Fitting an antibody to a ribosome hibernation promoting factor

A phenylalanine, large and aromatic, sits among polar and charged neighbours on the strands of this target, a ribosome hibernation promoting factor from Myxococcota.

Target sequence: MEIQHTAKDFELTDAIRGYAEEKFGKACSQLDGFSGIRLHLTYEQIGHSNHGDNQGCTAILFVPNSEPLKAEEATSDLYATIDAAAKDIERQVRRYREKHIERQQRGG

Starting antibody Fv: VH: EVQLVESGGGLVQPGGSLRLSCAASGFTSNRNRMHWVRQAPGKGLEWVASIYLSNGNTYYADSVKGRFTISADTSKNTAYLQMNSLRAEDTAVYYCAREGDVKDDALKTYWGQGTLVTVSS VL: DIQMTQSPSSLSASVGDRVTITCRASQSIGWNLAWYQQKPGKAPKLLIYSADYLLSGVPSRFSGSRSGTDFTLTISSLQPEDFATYYCQQVYNSRYWTFGQGTKVEIK

Backbone model:
């Protein structure tokens, strides 16, 4: 799965990038073997303050034969935000995967 | 129902000034970037300037640095391009374009209809 | 700065022909590329984003593809309404956009 990272008006560290790739890789593991799977991650600091839920992450996951799967989360800590977004994506991947299995079982 | 409407174009003499406006509707947040893009008659699309609406950070093409200023009044859902020291080569249709809201349409771009600026003696 | 080199600058083709337009990015941009159609006197119209994702309402004869830093727009069977100028656009950098020079498609 190819993952693209975009950080709005700040630099993304290698540590955050690696953490996100690990968490989203696991979240999307039910799609292993599918072709055309891509994930676009956008990170932002919301507003000018460093307090409140100002660390945002938006995930857009492109999957075959469906609209992209989308998650948006914001917390006070970017690592926690990545965790939350990955869990949301994992839940949506399970639902997408269930629909794919149903289509194959009905295939004839 | 996202909509962008440009206004303020017209005829101006070299060395003059003009202010363009871009009125936006249908956006639910300011977590997106607004851009000005111009197109000289018979020419391609040229990016001019951008502003990230939530923090006000601006960027400019080299061809307009020092002469043009992009700004926004988020309370009016309006962005502006102040164009000073205009030159004949600034003659173009000026489009405003805006990224979709991060949650819904972050990878999409919305465009206005354009407003014509003619710089001529 | 990221430069986009688009080719050809113009082409003539007949209704029903397969048309191919290419863009090359000066550096890796992943899938952060859009294709536009522009007719005289009109604003650019988004056809494809994320290199190969067709916008709803755009005819299926349009398709996009990526190989490394090379991107292709294909019209599988040219129609009279496809007479227009086409542009690629990089959206990888969060601060600025870069457009290809444009390709004018003329119907024979």

Every structure and binding effect here is inferred by computation; none is measured. H: and L: mark the antibody's heavy and light chains, and unprefixed residues belong to the target. Numbering is sequential along each chain.

Round 1 makes L:S94D in CDR-L3. The starting design has no reliable pose, so the serine has no known partner. Claim: this variant binds better than the start. Agree or disagree?

Prediction: Agree, it binds better. L:D94 rests against K8 and hydrogen-bonds to the backbone of D9. Anchoring to this target loop apparently outweighs the nearby negative charge of D9. This becomes the running best.

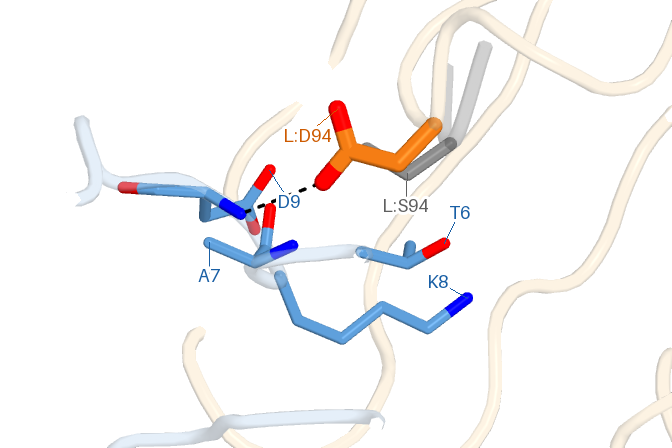
L:S94D beside K8 and D9, with the old side chain gray, the new one orange and target residues blue. Each close-up shows one of several predicted models, with close polar atoms joined by dashes; the description keeps to bonds found in a majority of the models.

Round 2 tries H:Y52S + H:S54G + L:Y49Q + L:D94L. In CDR-H2, H:Y52 lies against K8 and D9 and bonds to E44, while the H:S54 backbone bonds to H48. Framework L:Y49 touches F62, and L:D94 holds the K8–D9 loop. What's the binding verdict?

Prediction: Unfavorable, much weaker binding. No dependable pose remains. Losing two aromatic rings and the new aspartate together probably strips away too much.

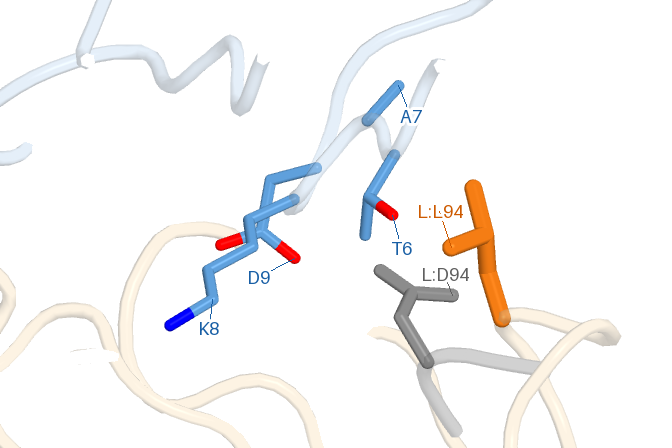
L:D94L with target residues T6 through D9.

Round 3 tests H:R33S in CDR-H1, where the arginine forms a salt bridge with D9. Does the variant hold the target more tightly?

Prediction: Seemingly not; its grip loosens. The pose becomes uncertain, likely because serine is too short to reach D9.

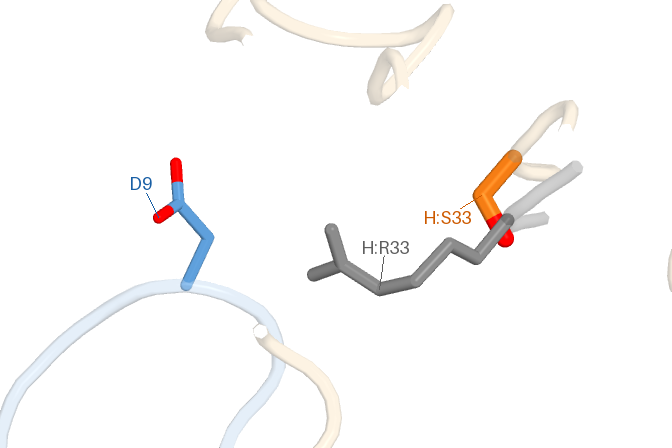
H:R33S with target D9.

Round 4 combines H:S54L + H:D105N + L:N32D + L:W97L. H:S54 has its backbone bond to H48, H:D105 in CDR-H3 grazes K70, and L:N32 in CDR-L1 bonds to Q4. L:W97 has no lasting target contact. Is this an improvement or a regression?

Prediction: A large regression, without a reliable pose. The lost tryptophan may have supported the antibody's own loops, but no single mutation can be blamed.

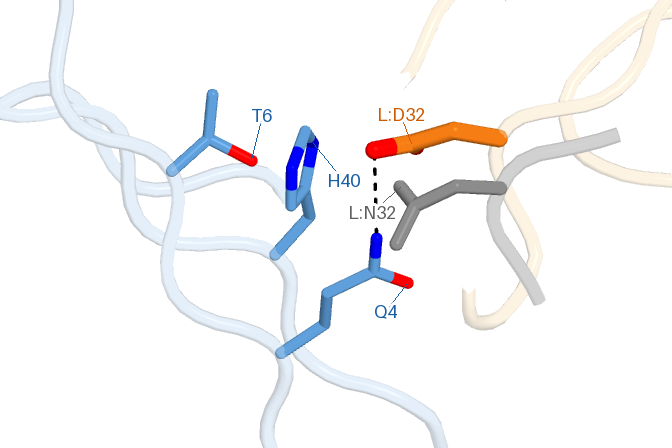
L:N32D with Q4, T6 and H40.

Round 5 makes H:R31N + H:Y59L + H:D105Y + L:Y53Q. H:R31 in CDR-H1 pairs with E44 and E72 and leans on I46. H:Y59 brushes D9, H:D105 brushes K70, and L:Y53 in CDR-L2 covers F62 and P68. Claim: this variant beats the running best. Agree or disagree?

Prediction: Disagree; it's about equal. H:N31 forms no salt bridges, H:L59 leaves the target and L:Q53 keeps only F62. H:Y105 bonds to H40 and settles on I60 and F62, perhaps offsetting those losses. The running best stays.

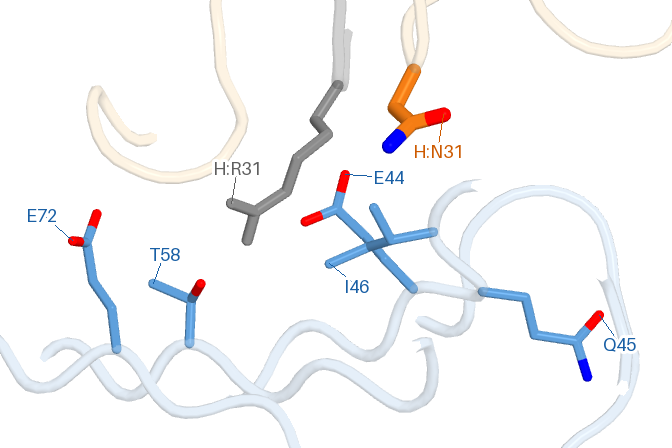
H:R31N with E44, I46 and E72.

Round 6 tries H:R33Y + L:D52N. Both old residues form salt bridges, H:R33 with D9 and L:D52, in CDR-L2, with R38. What's the verdict on binding?

Prediction: Favorable, stronger binding. H:Y33 lies against D9 and hydrogen-bonds to both its side chain and backbone, while L:N52 holds R38 by a hydrogen bond. H:N57 also reaches D9, and L:D94 now forms a salt bridge with K8. A closer fit around the loop may be worth more than the original charge pairs. Both mutations carry forward.

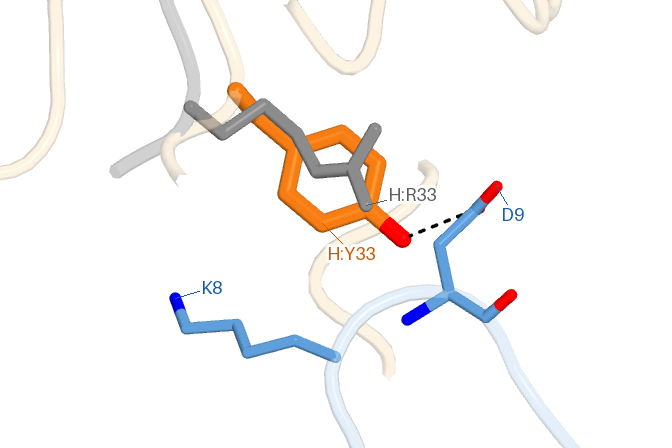
H:R33Y beside K8 and D9.

Round 7 tests H:Y33S + L:G30L. The tyrosine holds D9, and the glycine in CDR-L1 only skims Q4. Does this variant hold on more tightly?

Prediction: Seemingly not; its hold weakens. L:L30 gains contact with Q4, but H:S33 abandons D9 and merely grazes K8. As in round 3, serine looks too small here.

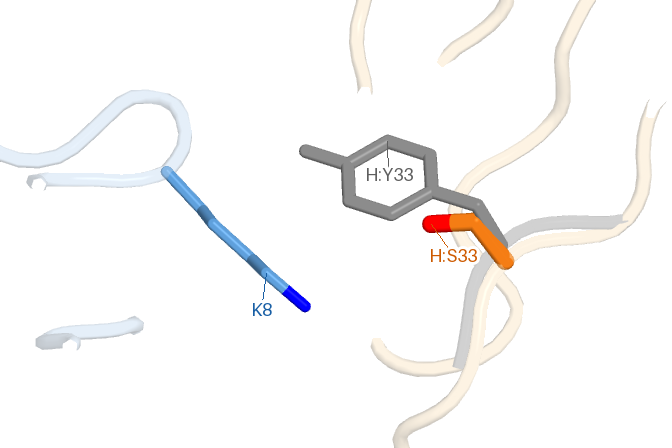
H:Y33S near K8, with the old binder laid onto the new pose.

Round 8 pairs H:S29F + L:N32D. H:S29 in CDR-H1 makes no consistent target contact, and L:N32 bonds to Q4. Is it an improvement or a regression over the running best?

Prediction: An improvement. L:D32 bonds to H40 as well as Q4, a natural role for a carboxylate facing hydrogen-bond donors. H:F29 stays off the target but may reshape its loop, since H:N30 gains a backbone bond to G47. Both are kept, so the failed combination in round 4 did not rule out L:N32D.

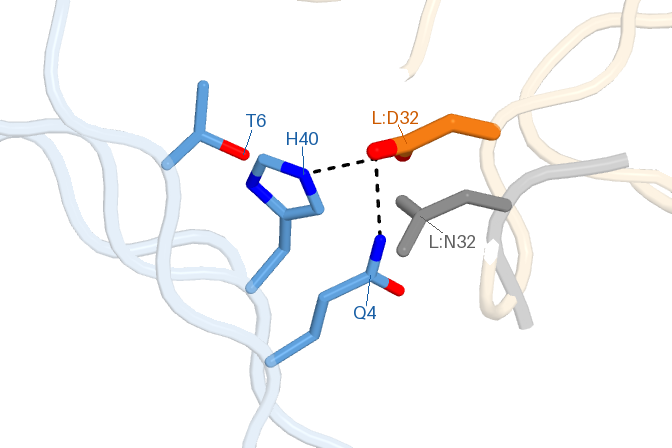
L:N32D among Q4, T6 and H40.

Round 9 makes H:F29S + H:Y52R. H:F29 has no direct partner, while H:Y52 rests on K8 and D9. Claim: this variant is the better binder. Agree or disagree?

Prediction: Disagree; it binds worse. H:R52 gains salt bridges with D9 and E44, and H:S29 grazes E72, but H:N30 loses G47 and H:N32 loses K8. The new charge pairs apparently fail to compensate for a disturbed CDR-H1.

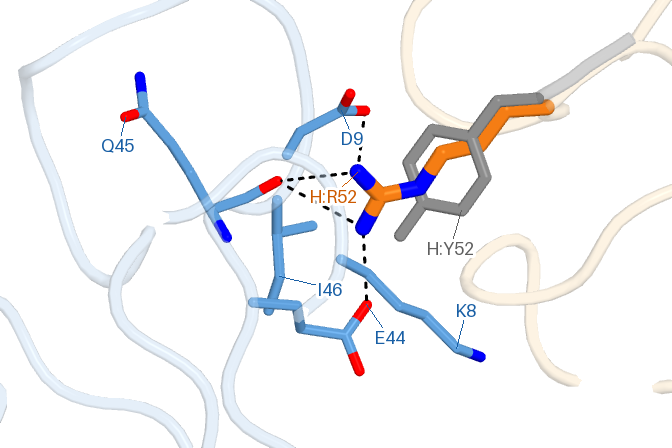
H:Y52R with K8, D9, E44 and Q45, the old binder laid onto the new pose.

Round 10 tries H:Y52R + H:S54Y + H:E99D + H:K103R. H:Y52 sits on K8 and D9, and H:S54 bonds to the backbone at Q45 and G47, and to H48. In CDR-H3, H:E99 pairs with K8 and H:K103 lies along K70, A71 and E72. What's the binding verdict?

Prediction: Unfavorable, far weaker binding. H:D99 keeps K8, H:R103 pairs with E44 and E72, and H:R52 pairs with D9 and E44. However, H:R52 approaches the positive K8, H:Y54 gives up serine's bonds to Q45 and G47, and the same CDR-H1 contacts vanish. Repulsion and lost backbone bonds plausibly dominate.

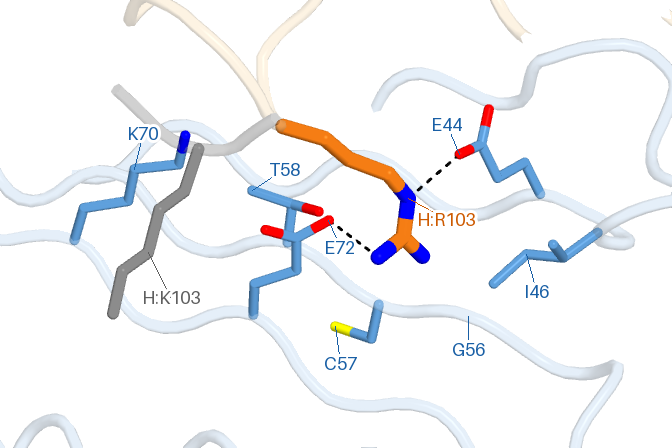
H:K103R with E44, K70 and E72.

Round 11 tests L:W31I + L:Y49K. L:W31 in CDR-L1 lies against E2 and R38 and bonds to E2 and, through its backbone, Q4. L:Y49 touches F62. Is the target held more tightly?

Prediction: Seemingly not; the grip loosens sharply and no trustworthy pose survives. Isoleucine lacks the ring's hydrogen-bond donor, and lysine is probably a poor partner for F62. Either could be responsible.

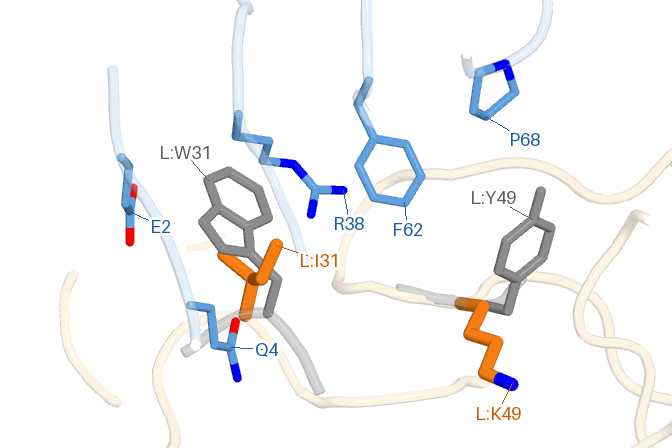
L:W31I + L:Y49K near E2, Q4, R38 and F62, laid onto the earlier design's pose.

Round 12 combines H:Y33L + L:Y92T. H:Y33 holds D9, whereas L:Y92 in CDR-L3 just brushes Q4. Improvement or regression?

Prediction: A large regression. Neither replacement keeps a lasting target contact. Leucine cannot donate a side-chain hydrogen bond to D9, which suggests position 33 needs polarity as well as reach, though L:Y92T may contribute.

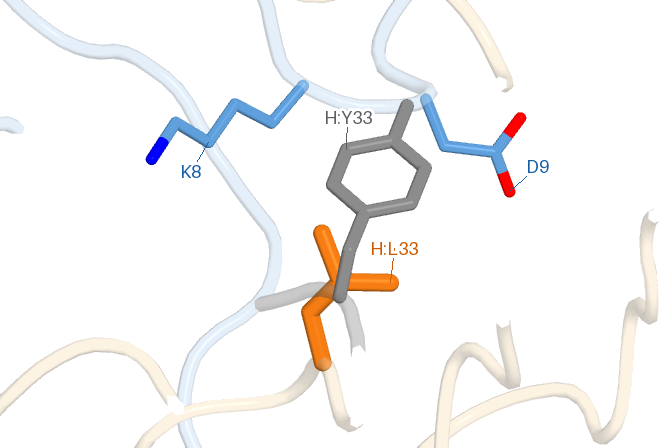
H:Y33L beside K8 and D9.

Round 13 makes H:R31S alone, replacing the arginine that spans E44 and E72 and touches I46. Claim: the variant binds better than the running best. Agree or disagree?

Prediction: Disagree; it binds worse. Serine bonds to E44 but reaches neither E72 nor I46. A long positive side chain appears to suit this acidic pair, and other mutations may have masked its loss in round 5.

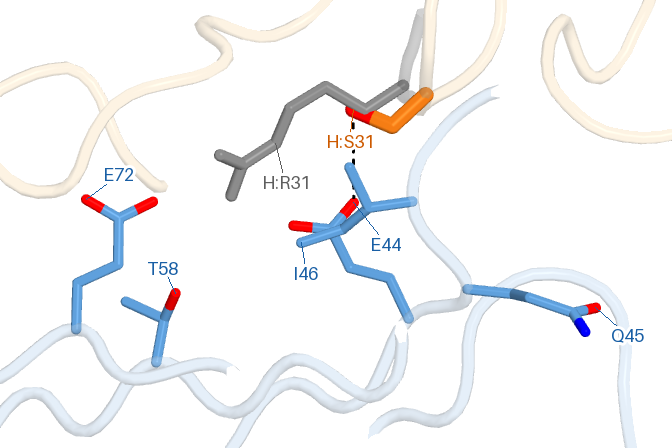
H:R31S with E44, I46 and E72.

Round 14 tries H:D104E in CDR-H3, where the residue's backbone bonds to K70. What's the verdict on binding?

Prediction: Indifferent, no real change. The bond persists, presumably because it does not depend on side-chain length. The running best keeps its aspartate.

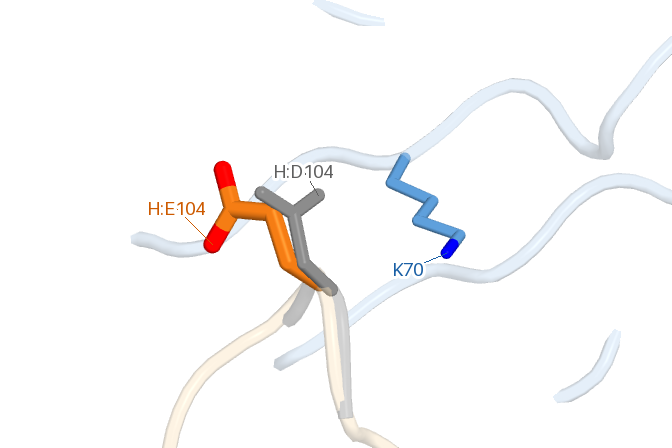
H:D104E beside K70.

Round 15 tests L:G30Y + L:W31H + L:S50Q + L:D94Q. L:G30 skims Q4, and L:W31 engages E2, Q4 and R38. L:S50 in CDR-L2 bonds to R38 and touches F62, while L:D94 pairs with K8. Does the variant hold on more tightly?

Prediction: Seemingly not; its grip stays similar. L:Y30 covers E2 and Q4, L:H31 retains E2 and R38, L:Q50 retains R38 and F62, and L:Q94 bonds to K8. The replacements seem to do much the same jobs. None is carried forward.

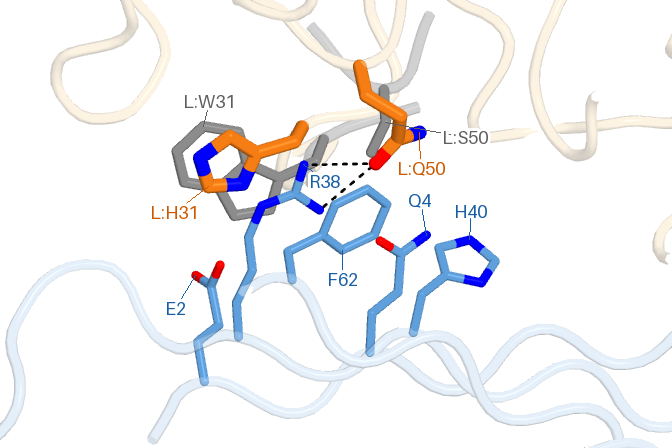
L:W31H + L:S50Q with E2, Q4, R38 and F62.

Round 16 combines H:M34I + H:D104E + L:Y53M + L:V91L. H:M34 and L:V91 have no regular target contact, H:D104 has its backbone bond to K70, and L:Y53 covers F62 and P68. Is this an improvement or a regression?

Prediction: An improvement. L:M53 covers the same nonpolar pair, and H:I34 and L:L91 stay off the target. H:E104 loses K70 and nears the negative E72, while L:D94 trades its K8 salt bridge for the D9 backbone. These contacts do not explain the gain; better packing within the antibody is one possibility. All four are kept.

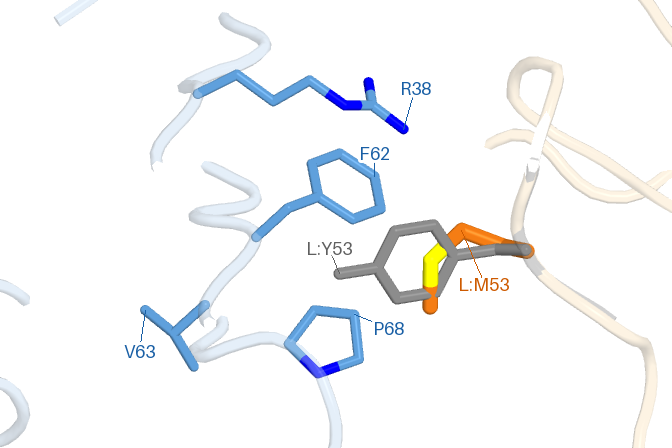
L:Y53M with F62 and P68.

Round 17 makes H:N30A + H:N32E + L:D94Y + L:R95E. H:N30 bonds backbone to backbone with G47, H:N32 bonds to K8, L:D94 holds the K8–D9 loop, and L:R95 forms a salt bridge with D9. Claim: this variant outdoes the running best. Agree or disagree?

Prediction: Disagree; it binds far worse, with no credible pose. Several partners of the loop change at once, and glutamate at L:95 would probably repel D9.

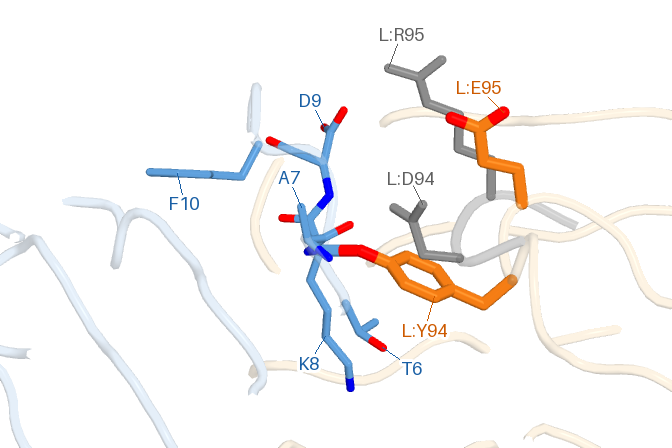
L:D94Y + L:R95E with target residues T6 through F10.

The best design overall comes from round 16, with a confidently modelled interface and far better predicted binding than the start. It carries H:S29F + H:R33Y + H:M34I + H:D104E + L:N32D + L:D52N + L:Y53M + L:V91L + L:S94D.

Final sequence: VH: EVQLVESGGGLVQPGGSLRLSCAASGFTFNRNYIHWVRQAPGKGLEWVASIYLSNGNTYYADSVKGRFTISADTSKNTAYLQMNSLRAEDTAVYYCAREGDVKEDALKTYWGQGTLVTVSS VL: DIQMTQSPSSLSASVGDRVTITCRASQSIGWDLAWYQQKPGKAPKLLIYSANMLLSGVPSRFSGSRSGTDFTLTISSLQPEDFATYYCQQLYNDRYWTFGQGTKVEIK

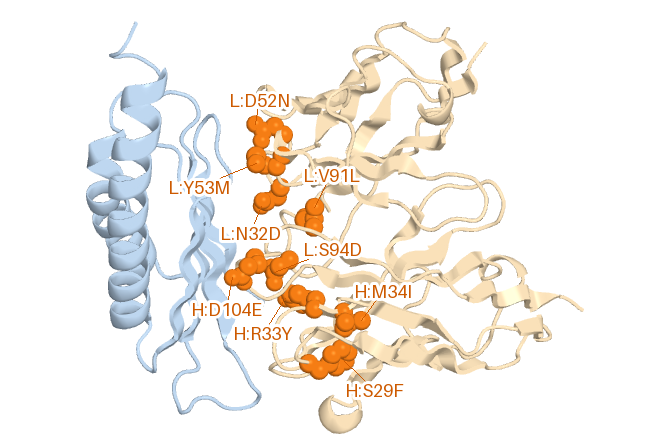
The final complex, target pale blue and binder pale orange, with side chains that differ from the start as orange spheres.

The predictions favor surrounding the K8–D9 loop with polar partners. D9 takes tyrosines at H:33, H:52 and H:59, asparagines at H:55 and H:57, and arginine at L:95. K8 takes H:E99 and H:N32, with aspartate or perhaps glutamine at L:94. Nearby, arginine at H:31 suits E44 and E72, while H:N30 and a small polar H:S54 meet the backbone around G47.

Across the strands, the models favor a hydrogen-bonding ring at L:31 for E2 and R38, aspartate at L:32 for Q4 and H40, and polar residues at L:50 and L:52 for R38. The patch of I60, F62 and P68 suits nonpolar side chains such as H:L107 and L:M53.

They disfavor serine at H:31 or H:33 and, on evidence from combined mutations only, leucine at H:33, arginine at H:52, loss of the ring at L:49 and an acid at L:95. Extra salt bridges bring no predicted gain here when they come with the loss of backbone bonds and close packing.